# Fitting an antibody to a DUF1232 protein

The target is a bacterial DUF1232 domain-containing protein, possibly just one domain of it. Its site is mostly helical, with a stretch rich in alanine and branched hydrophobic residues and a second patch around a tryptophan.

Target sequence: MSNIIIYQNKYNESKFWKKLYKVVKFTSIGLIEKALVLYYAAKDEATPKWAKSVIFGALGYFVFPLDAIPDIIPVAGYTDDISVLAAALATVIVYIKDEHKQKARAKVENILK

Starting antibody Fv: VH: EVQLVQSGAEVKKPGASVKVSCKASGYTFTSYSMHWVRQAPGQGLEWIGGIYPKVDLIFYRRKFQGRVTMTADTSTSTVYMELSSLRSEDTAVYYCARSHYNAPYYFDYWGQGTLVTVSS VL: DVQVTQSPSSLSASVGDRVTITCRSSQSLLHPNGKNSLSWYLHKPGKAPQLLIYEASTRASGVPDRFSGSGSGTDFTLTISSLQPEDFATYYCQQGVTPSLTFGQGTKVEIK

Modelled complex:
């Protein structure tokens, strides 16, 4: 988990949306929704800096091509984007509000129109 | 008062499945994660997996991946653990235990335990 | 997976003795939130485990003052300052730095 934070330098909001729209038709709705819950939690001023670092690390990993540096970031038990997003969500779960989940669900529905 | 009440003892044959329940009371069910931990005779405590109802997340220890299924029913405040393809090595006392969502994760309340015996 | 290893595996002691049990982790247990993710449990046959210490050094509610925890990073210690008859049990450390939790092998404290 702690090693995921080094991926925050790979995070870019434009890349996040580009990745999300690119994969939305080929990926489970659950994965897209989890990524969006993290995104909205990171935008919330109430979320502490350390939690935002974890979130942006996970989202940076999500947008970063795996074949570039697979062995440099040994994250225990993480082998794909779903595992990384799920672990980040569990790590910052106390800062997840109903508002974040509602915004994520609404955005998913809007994207799939 | 917080209580975790588990279903009763089970005797199973190899290859069968077992489903153990854990009913929570005395707290807001969705405000805590629920975990399963077992102890085989003469062995230590072993974490099996955990379920996080607030965000619909489940984590399993790798060695149980593919044999264990955990579910939660928020309307009854009950968590279930089903372990399939049972072997004699699965003979153990199975505990449910709750944890705070805030890391670090630790178990403040435990169920009474359910003995599962797998024998030919 | 983060591995935690306890030492010793067992020990014999008398009432009143000072008992020290160590737990060593394969990785740092310092969580991004600044807390050390190590807890200690007491377990007796036929009973559910009991939380003694969380966040390395914080005593759980109702746990007597004779139990204390210390350490950070990878090396942690549980100390029982004056062993009582009810303290003969098996003790476990547990890491909670990731959602994939791990217990130590246990330390059995037996009456001499």
């Amino acid at each position: 988990m702690s090693n995921i934070i080094i991926y925050q330098n790979k995070y870019n909001e434009s890349k996040f949306w580009k990745k999300l729209y690119k994969v939305v038709k080929f990926t489970s709705i659950g994965l897209i929704e989890k990524a969006l819950v993290l995104y909205y939690a990171a935008k919330d001023e109430a979320t502490p800096k350390w939690a935002k670092s974890v979130i942006f690390g996970a989202l940076g990993y999500f947008v970063f091509p795996l074949d570039a540096i697979p062995d440099i970031i040994p994250v225990a038990g993480y082998t794909d984007d779903i595992s990384v997003l799920a672990a980040a969500l569990a790590t910052v779960i106390v800062y997840i509000k109903d508002e974040h989940k509602q915004k994520a669900r609404a955005k998913v529905e809007n994207i799939l129109k | 008062e917080v209580q975790l009440v588990q279903s009763g003892a089970e005797v199973k044959k190899p290859g069968a499945s077992v489903k153990v329940s854990c009913k929570a009371s005395g707290y807001t069910f969705t405000s805590y994660s629920m975990h399963w931990v077992r102890q085989a005779p003469g062995q230590g405590l072993e974490w099996i997996g955990g379920i996080y109802p607030k965000v619909d997340l489940i984590f399993y220890r790798r060695k149980f991946q593919g044999r264990v299924t955990m579910t939660a029913d928020t309307s009854t405040s009950t968590v279930y653990m089903e372990l399939s393809s049972l072997r004699s090595e699965d003979t153990a006392v199975y505990y449910c235990a709750r944890s705070h969502y805030n890391a670090p994760y630790y178990f403040d309340y435990w169920g009474q335990g359910t003995l599962v015996t797998v024998s030919s | 997976d983060v591995q935690v290893t306890q030492s010793p595996s067992s020990l014999s002691a008398s009432v009143g003795d000072r008992v020290t049990i160590t737990c060593r982790s394969s990785q740092s247990l310092l969580h991004p939130n600044g807390k050390n993710s190590l807890s200690w449990y007491l377990h007796k046959p036929g009973k559910a485990p009991q939380l003694l210490i969380y966040e390395a050094s914080t005593r759980a509610s109702g746990v007597p003052d004779r139990f204390s925890g210390s350490g950070s990073g990878t090396d942690f210690t549980l100390t029982i300052s004056s062993l009582q008859p009810e303290d003969f049990a098996t003790y476990y450390c547990q890491q909670g730095v990731t959602p994939s939790l791990t217990f130590g092998q246990g330390t059995k404290v037996e009456i001499k």

Numbering runs sequentially along each chain rather than following an antibody scheme. All structures and binding outcomes here are computed, and none is measured. Each step makes replacements in the working design, the best so far.

## Step 1: heavy L57G, light N33Q and T98A

Problem: How should the variant with heavy L57G, light N33Q and light T98A rank against the starting design?

Solution: Far below it in predicted binding. Heavy L57, in CDR-H2, lies against target K34, A86, L89 and A90. Light N33 meets target W50, and light T98 grazes target M1. Glycine may loosen CDR-H2, but the variant cannot be placed reliably and no replacement can be singled out. All are dropped.

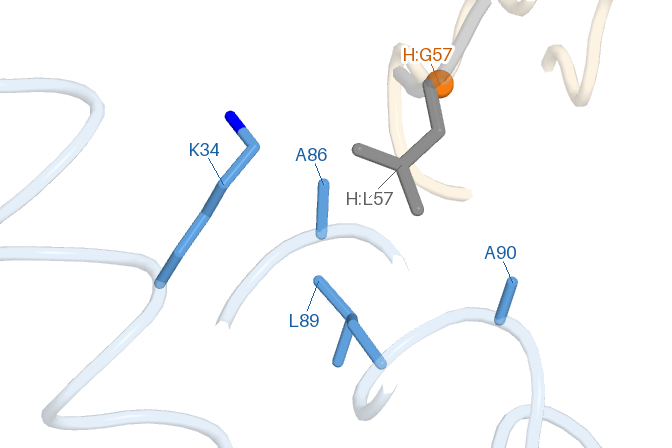
Heavy L57G is overlaid on the earlier pose near target K34, A86, L89 and A90, with the old residue gray, the new orange and the target blue. Only one of the repeated predictions is pictured each time, with dashes for its possible hydrogen bonds; a bond that most other predictions lack is treated as absent in the text.

## Step 2: heavy Y52V and Y101D

Problem: Is binding better after heavy Y52V and Y101D, or not?

Solution: No, it is predicted to be far worse. These tyrosines, in CDR-H2 and CDR-H3, both rest on target I93, and the variant has no dependable pose. Shrinking one and putting a negative charge in place of the other may leave this hydrophobic residue poorly covered. Both tyrosines stay.

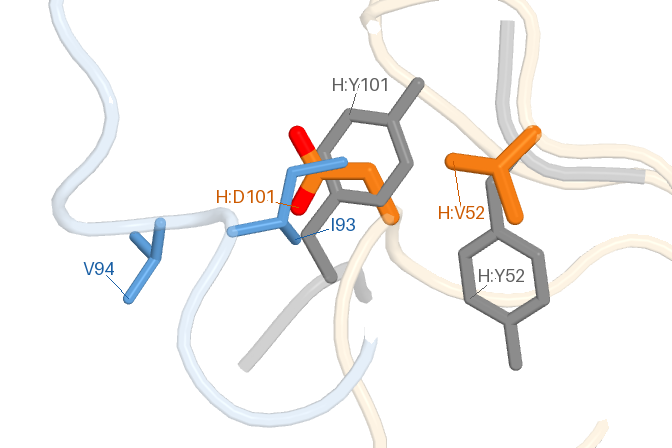
Heavy Y52V and Y101D appear with target I93 and V94.

## Step 3: light P32T

Problem: Is binding preserved, improved or reduced following light P32T?

Solution: Greatly reduced, in the prediction. This CDR-L1 proline nestles against target I5, W50 and V54, whereas threonine yields no convincing complex. Proline stiffens a loop and offers a nonpolar ring that suits tryptophan, and losing either property could explain the result. The proline stays.

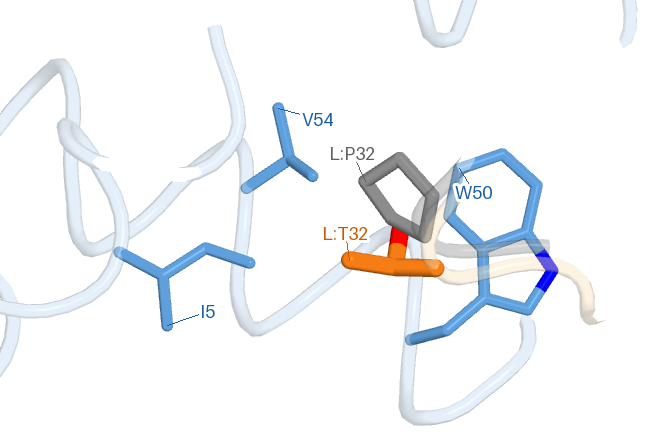
Light P32T is overlaid on the earlier pose beside target I5, W50 and V54.

## Step 4: heavy F59Y and light N33Y

Problem: Do heavy F59Y and light N33Y weaken or strengthen the antibody's grip?

Solution: They weaken the predicted grip. Heavy 59, in CDR-H2, keeps target A86 and A87 but loses A90. Light 33 loses target W50, and neighbouring light P32 loses target I5 and V54. Packing against target I96 passes from heavy K54 to V55. The added hydroxyl may suit the alanines poorly, or the new ring may disturb CDR-L1. Neither is kept.

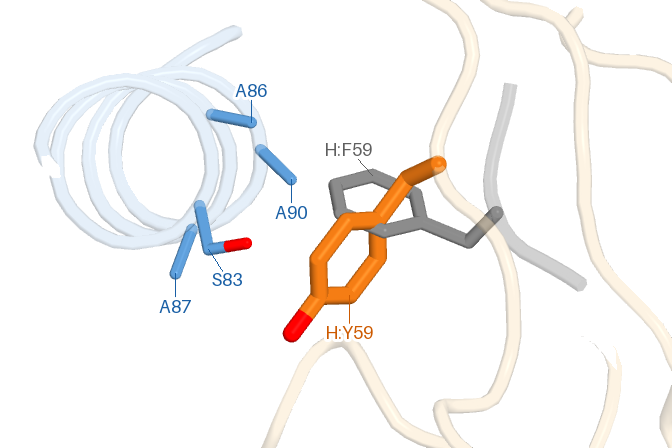
Heavy F59Y appears with target S83, A86, A87 and A90.

## Step 5: heavy V55S

Problem: What does heavy V55S do to binding?

Solution: It sharply weakens predicted binding. This CDR-H2 valine sits against target L89 and I93, and with serine no reliable pose emerges. A small polar side chain probably cannot reproduce valine's fit against these greasy neighbours. Valine stays.

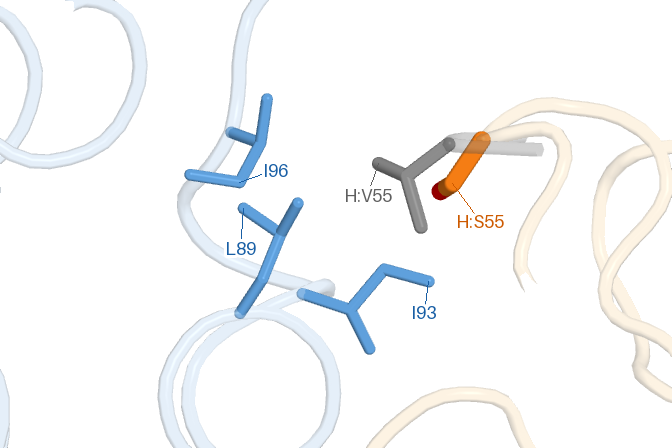
Heavy V55S is overlaid on the earlier pose near target L89, I93 and I96.

## Step 6: heavy D56N and L57I

Problem: Would heavy D56N and L57I help or hurt the interaction?

Solution: Hurt, and badly, according to the prediction. Heavy D56 only brushes target K34, but neutralising it could remove a charge attraction. Isoleucine branches nearer the backbone than leucine and may fit awkwardly by target A86, L89 and A90. Without a trustworthy pose, both explanations remain open. The pair is dropped.

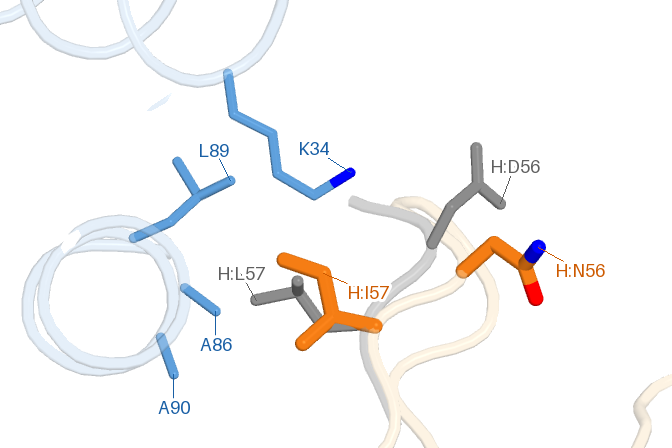
Heavy D56N and L57I are overlaid on the earlier pose beside target K34, A86, L89 and A90.

## Step 7: light S100L

Problem: How should light S100L rank against the working design?

Solution: Above it in predicted binding. Neither serine nor leucine at this CDR-L3 position touches the target consistently here, so the contacts do not explain the gain. Light S100L joins the working design.

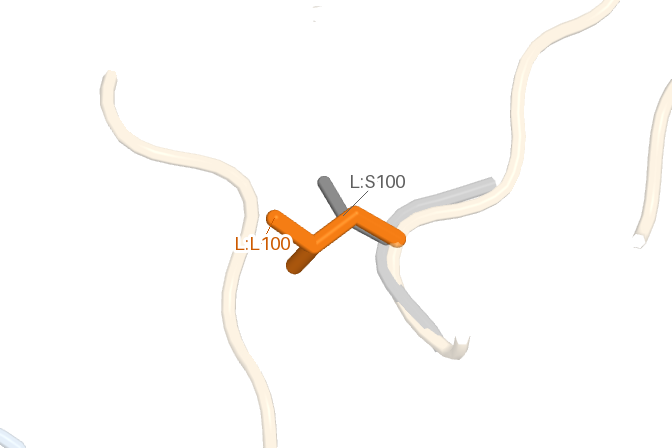
Light S100L appears with no target residue near enough to draw.

## Step 8: heavy Y101I, light P32S and P99F

Problem: Is binding better after heavy Y101I, light P32S and light P99F?

Solution: No, modelled binding is much worse. Beforehand, heavy Y101 meets target I93, light P32 meets target W50 and V54, and light P99, in CDR-L3, meets target A90. Afterwards the placement is uncertain. Step 3 makes the loss of light P32 a plausible cause, though bulky phenylalanine could also crowd the helix. None is kept.

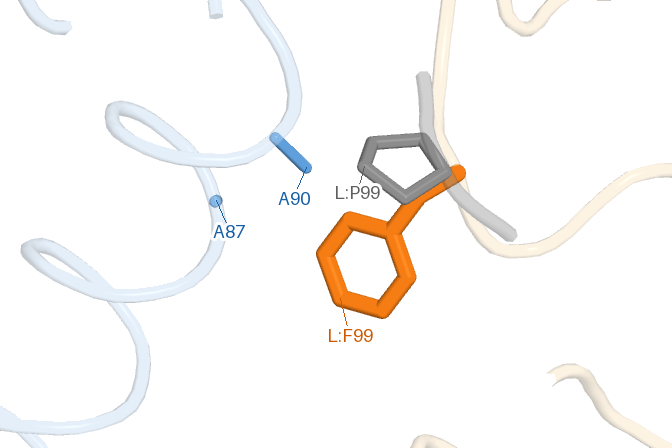
Light P99F is overlaid on the earlier pose near target A87 and A90.

## Step 9: heavy A103S

Problem: Is binding preserved, improved or reduced following heavy A103S?

Solution: Improved, as modelled. In CDR-H3, alanine hardly reaches target T91, while serine hydrogen-bonds to its backbone. The hydroxyl probably supplies an anchor with little added bulk. Elsewhere, the light L30 backbone gains a hydrogen bond to target S2, and light P32 reaches target M1. The replacement is carried forward.

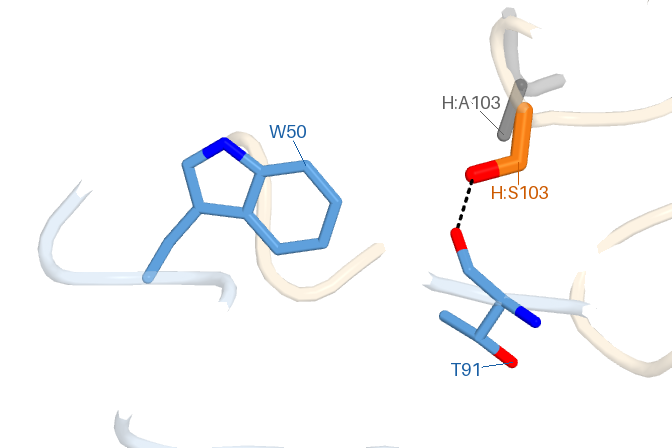
Heavy A103S appears with target W50 and T91.

## Step 10: heavy K54A and S103G, light H31E

Problem: Do heavy K54A, heavy S103G and light H31E weaken or strengthen the grip?

Solution: They greatly weaken the predicted grip. Heavy K54, in CDR-H2, lies along target I93 and I96 and hydrogen-bonds to their backbones, while its own backbone bonds to target K101. Alanine lacks that reach, glycine lacks serine's hydroxyl for target T91, and glutamate puts a charge where light H31 meets target W50. Any could contribute, and the variant has no credible pose. All are dropped.

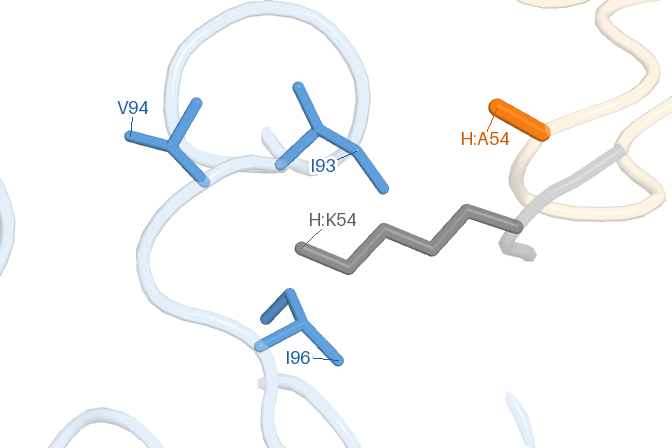
Heavy K54A appears with target I93, V94 and I96.

## Step 11: heavy Y32H

Problem: What does heavy Y32H do to binding?

Solution: Nothing notable, as predicted binding holds about steady. Neither ring at this CDR-H1 position makes lasting target contact, which may explain the tolerance. Hydrogen bonds from heavy Y105 to target T91 and from light L30 to target S2 disappear without evident cost. The working design keeps tyrosine.

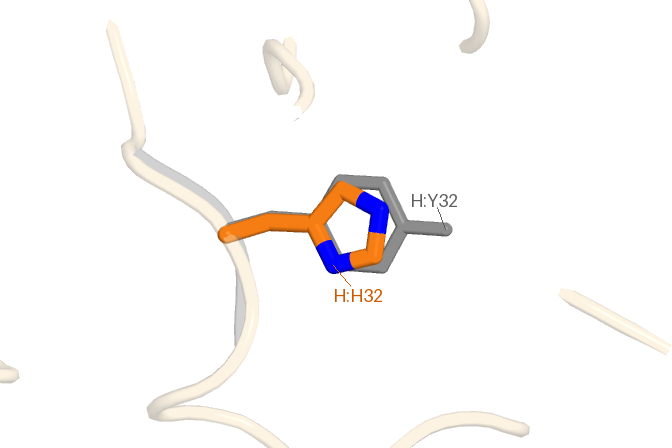
Heavy Y32H appears with no target residue near enough to draw.

## Step 12: heavy V55I, light N33S and V97L

Problem: Would heavy V55I, light N33S and light V97L help or hurt?

Solution: They are predicted to hurt severely. The pose shifts, with heavy 55 leaving target L89 and I93 for I82 and a backbone hydrogen bond to target K34. Light 33 loses target W50, and light 97 loses its faint touch on target M1. Heavy L57, heavy Y101 and light P32 part from target A90, V94 and M1, respectively. Isoleucine may be too large for valine's place, but its effect is not isolated. None is kept.

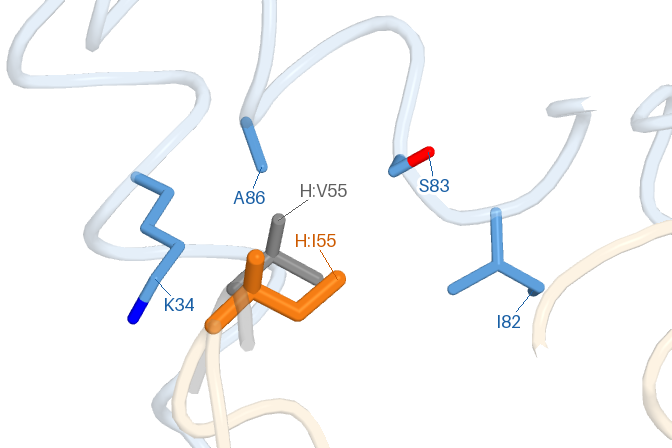
Heavy V55I appears near target K34, I82, S83 and A86, with the old binder overlaid on the new pose.

## Step 13: heavy S31D and L57A

Problem: How should heavy S31D with L57A rank against the working design?

Solution: Above it in computed binding. Heavy 31, in CDR-H1, has no stable target contact before or after. Alanine gives up leucine's broad packing and merely skims target A86. However, heavy Y52 gains target A90, heavy V55 gains target I96, and the heavy D56 backbone hydrogen-bonds to target K34. The smaller side chain may let CDR-H2 settle closer without glycine's flexibility, though the aspartate could contribute too. Both are carried forward.

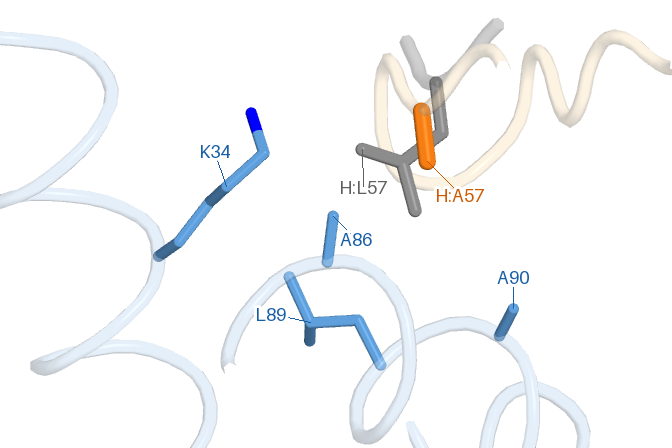
Heavy L57A appears with target K34, A86, L89 and A90.

## Step 14: heavy S99G, Y101K and Y105M

Problem: Is binding better after heavy S99G, Y101K and Y105M, or not?

Solution: Better, yes, in the prediction. Within CDR-H3, position 99 still makes no regular target contact, lysine only grazes target I93, and methionine gives up tyrosine's hydrogen bonds to the backbone of target A90 and T91. Heavy S103 gains packing against target T91. The loop may sit more comfortably, but the contacts explain little of the gain. All three are kept.

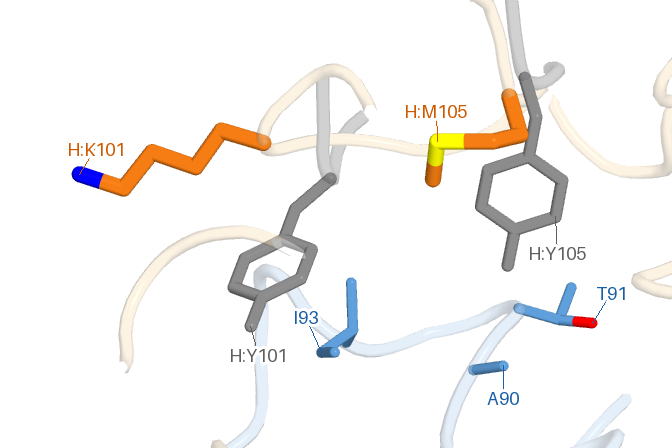
Heavy Y101K and Y105M appear with target A90, T91 and I93.

## The resulting design

The best design combines heavy S31D, L57A, S99G, Y101K, A103S and Y105M with light S100L. Its predicted binding is far better than the start's, and its interface is modelled with confidence.

Final sequence: VH: EVQLVQSGAEVKKPGASVKVSCKASGYTFTDYSMHWVRQAPGQGLEWIGGIYPKVDAIFYRRKFQGRVTMTADTSTSTVYMELSSLRSEDTAVYYCARGHKNSPMYFDYWGQGTLVTVSS VL: DVQVTQSPSSLSASVGDRVTITCRSSQSLLHPNGKNSLSWYLHKPGKAPQLLIYEASTRASGVPDRFSGSGSGTDFTLTISSLQPEDFATYYCQQGVTPLLTFGQGTKVEIK

In this complex, light L100 and heavy F59 both meet target Y78. Along the same target loop, light T98 rests on A76, and heavy framework residue R62 hydrogen-bonds to the backbone of G77.

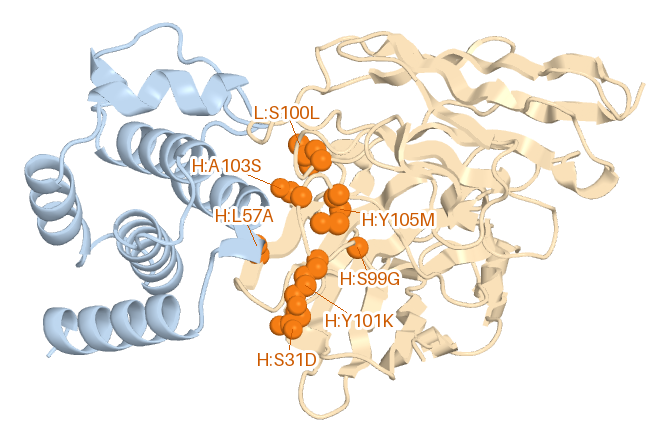
The final complex shows the target in pale blue and the binder in pale orange, with side chains changed from the start as orange spheres.

## What this target wants

Along the target helix from A86 to V94, the predictions favor closely fitted nonpolar side chains: valine at heavy 55, aromatic rings at heavy 52 and 59, and proline at light 99. They favor hydrogen-bond donors for the target backbone, with lysine at heavy 54 and serine at heavy 103. Around target W50 they favor light P32 flanked by H31 and N33, and near target Y78, leucine at light 100.

Single replacements support heavy V55, heavy S103, light P32 and light L100. The other preferences, including a small alanine at heavy 57, rest on contacts and combined replacements.

The predictions argue against serine at heavy 55 and against trading light P32 for a small polar residue. They also suggest that fit matters more than bulk, since heavy L57, Y101 and Y105 all touch the target at the start, yet all are replaced in the design expected to bind best.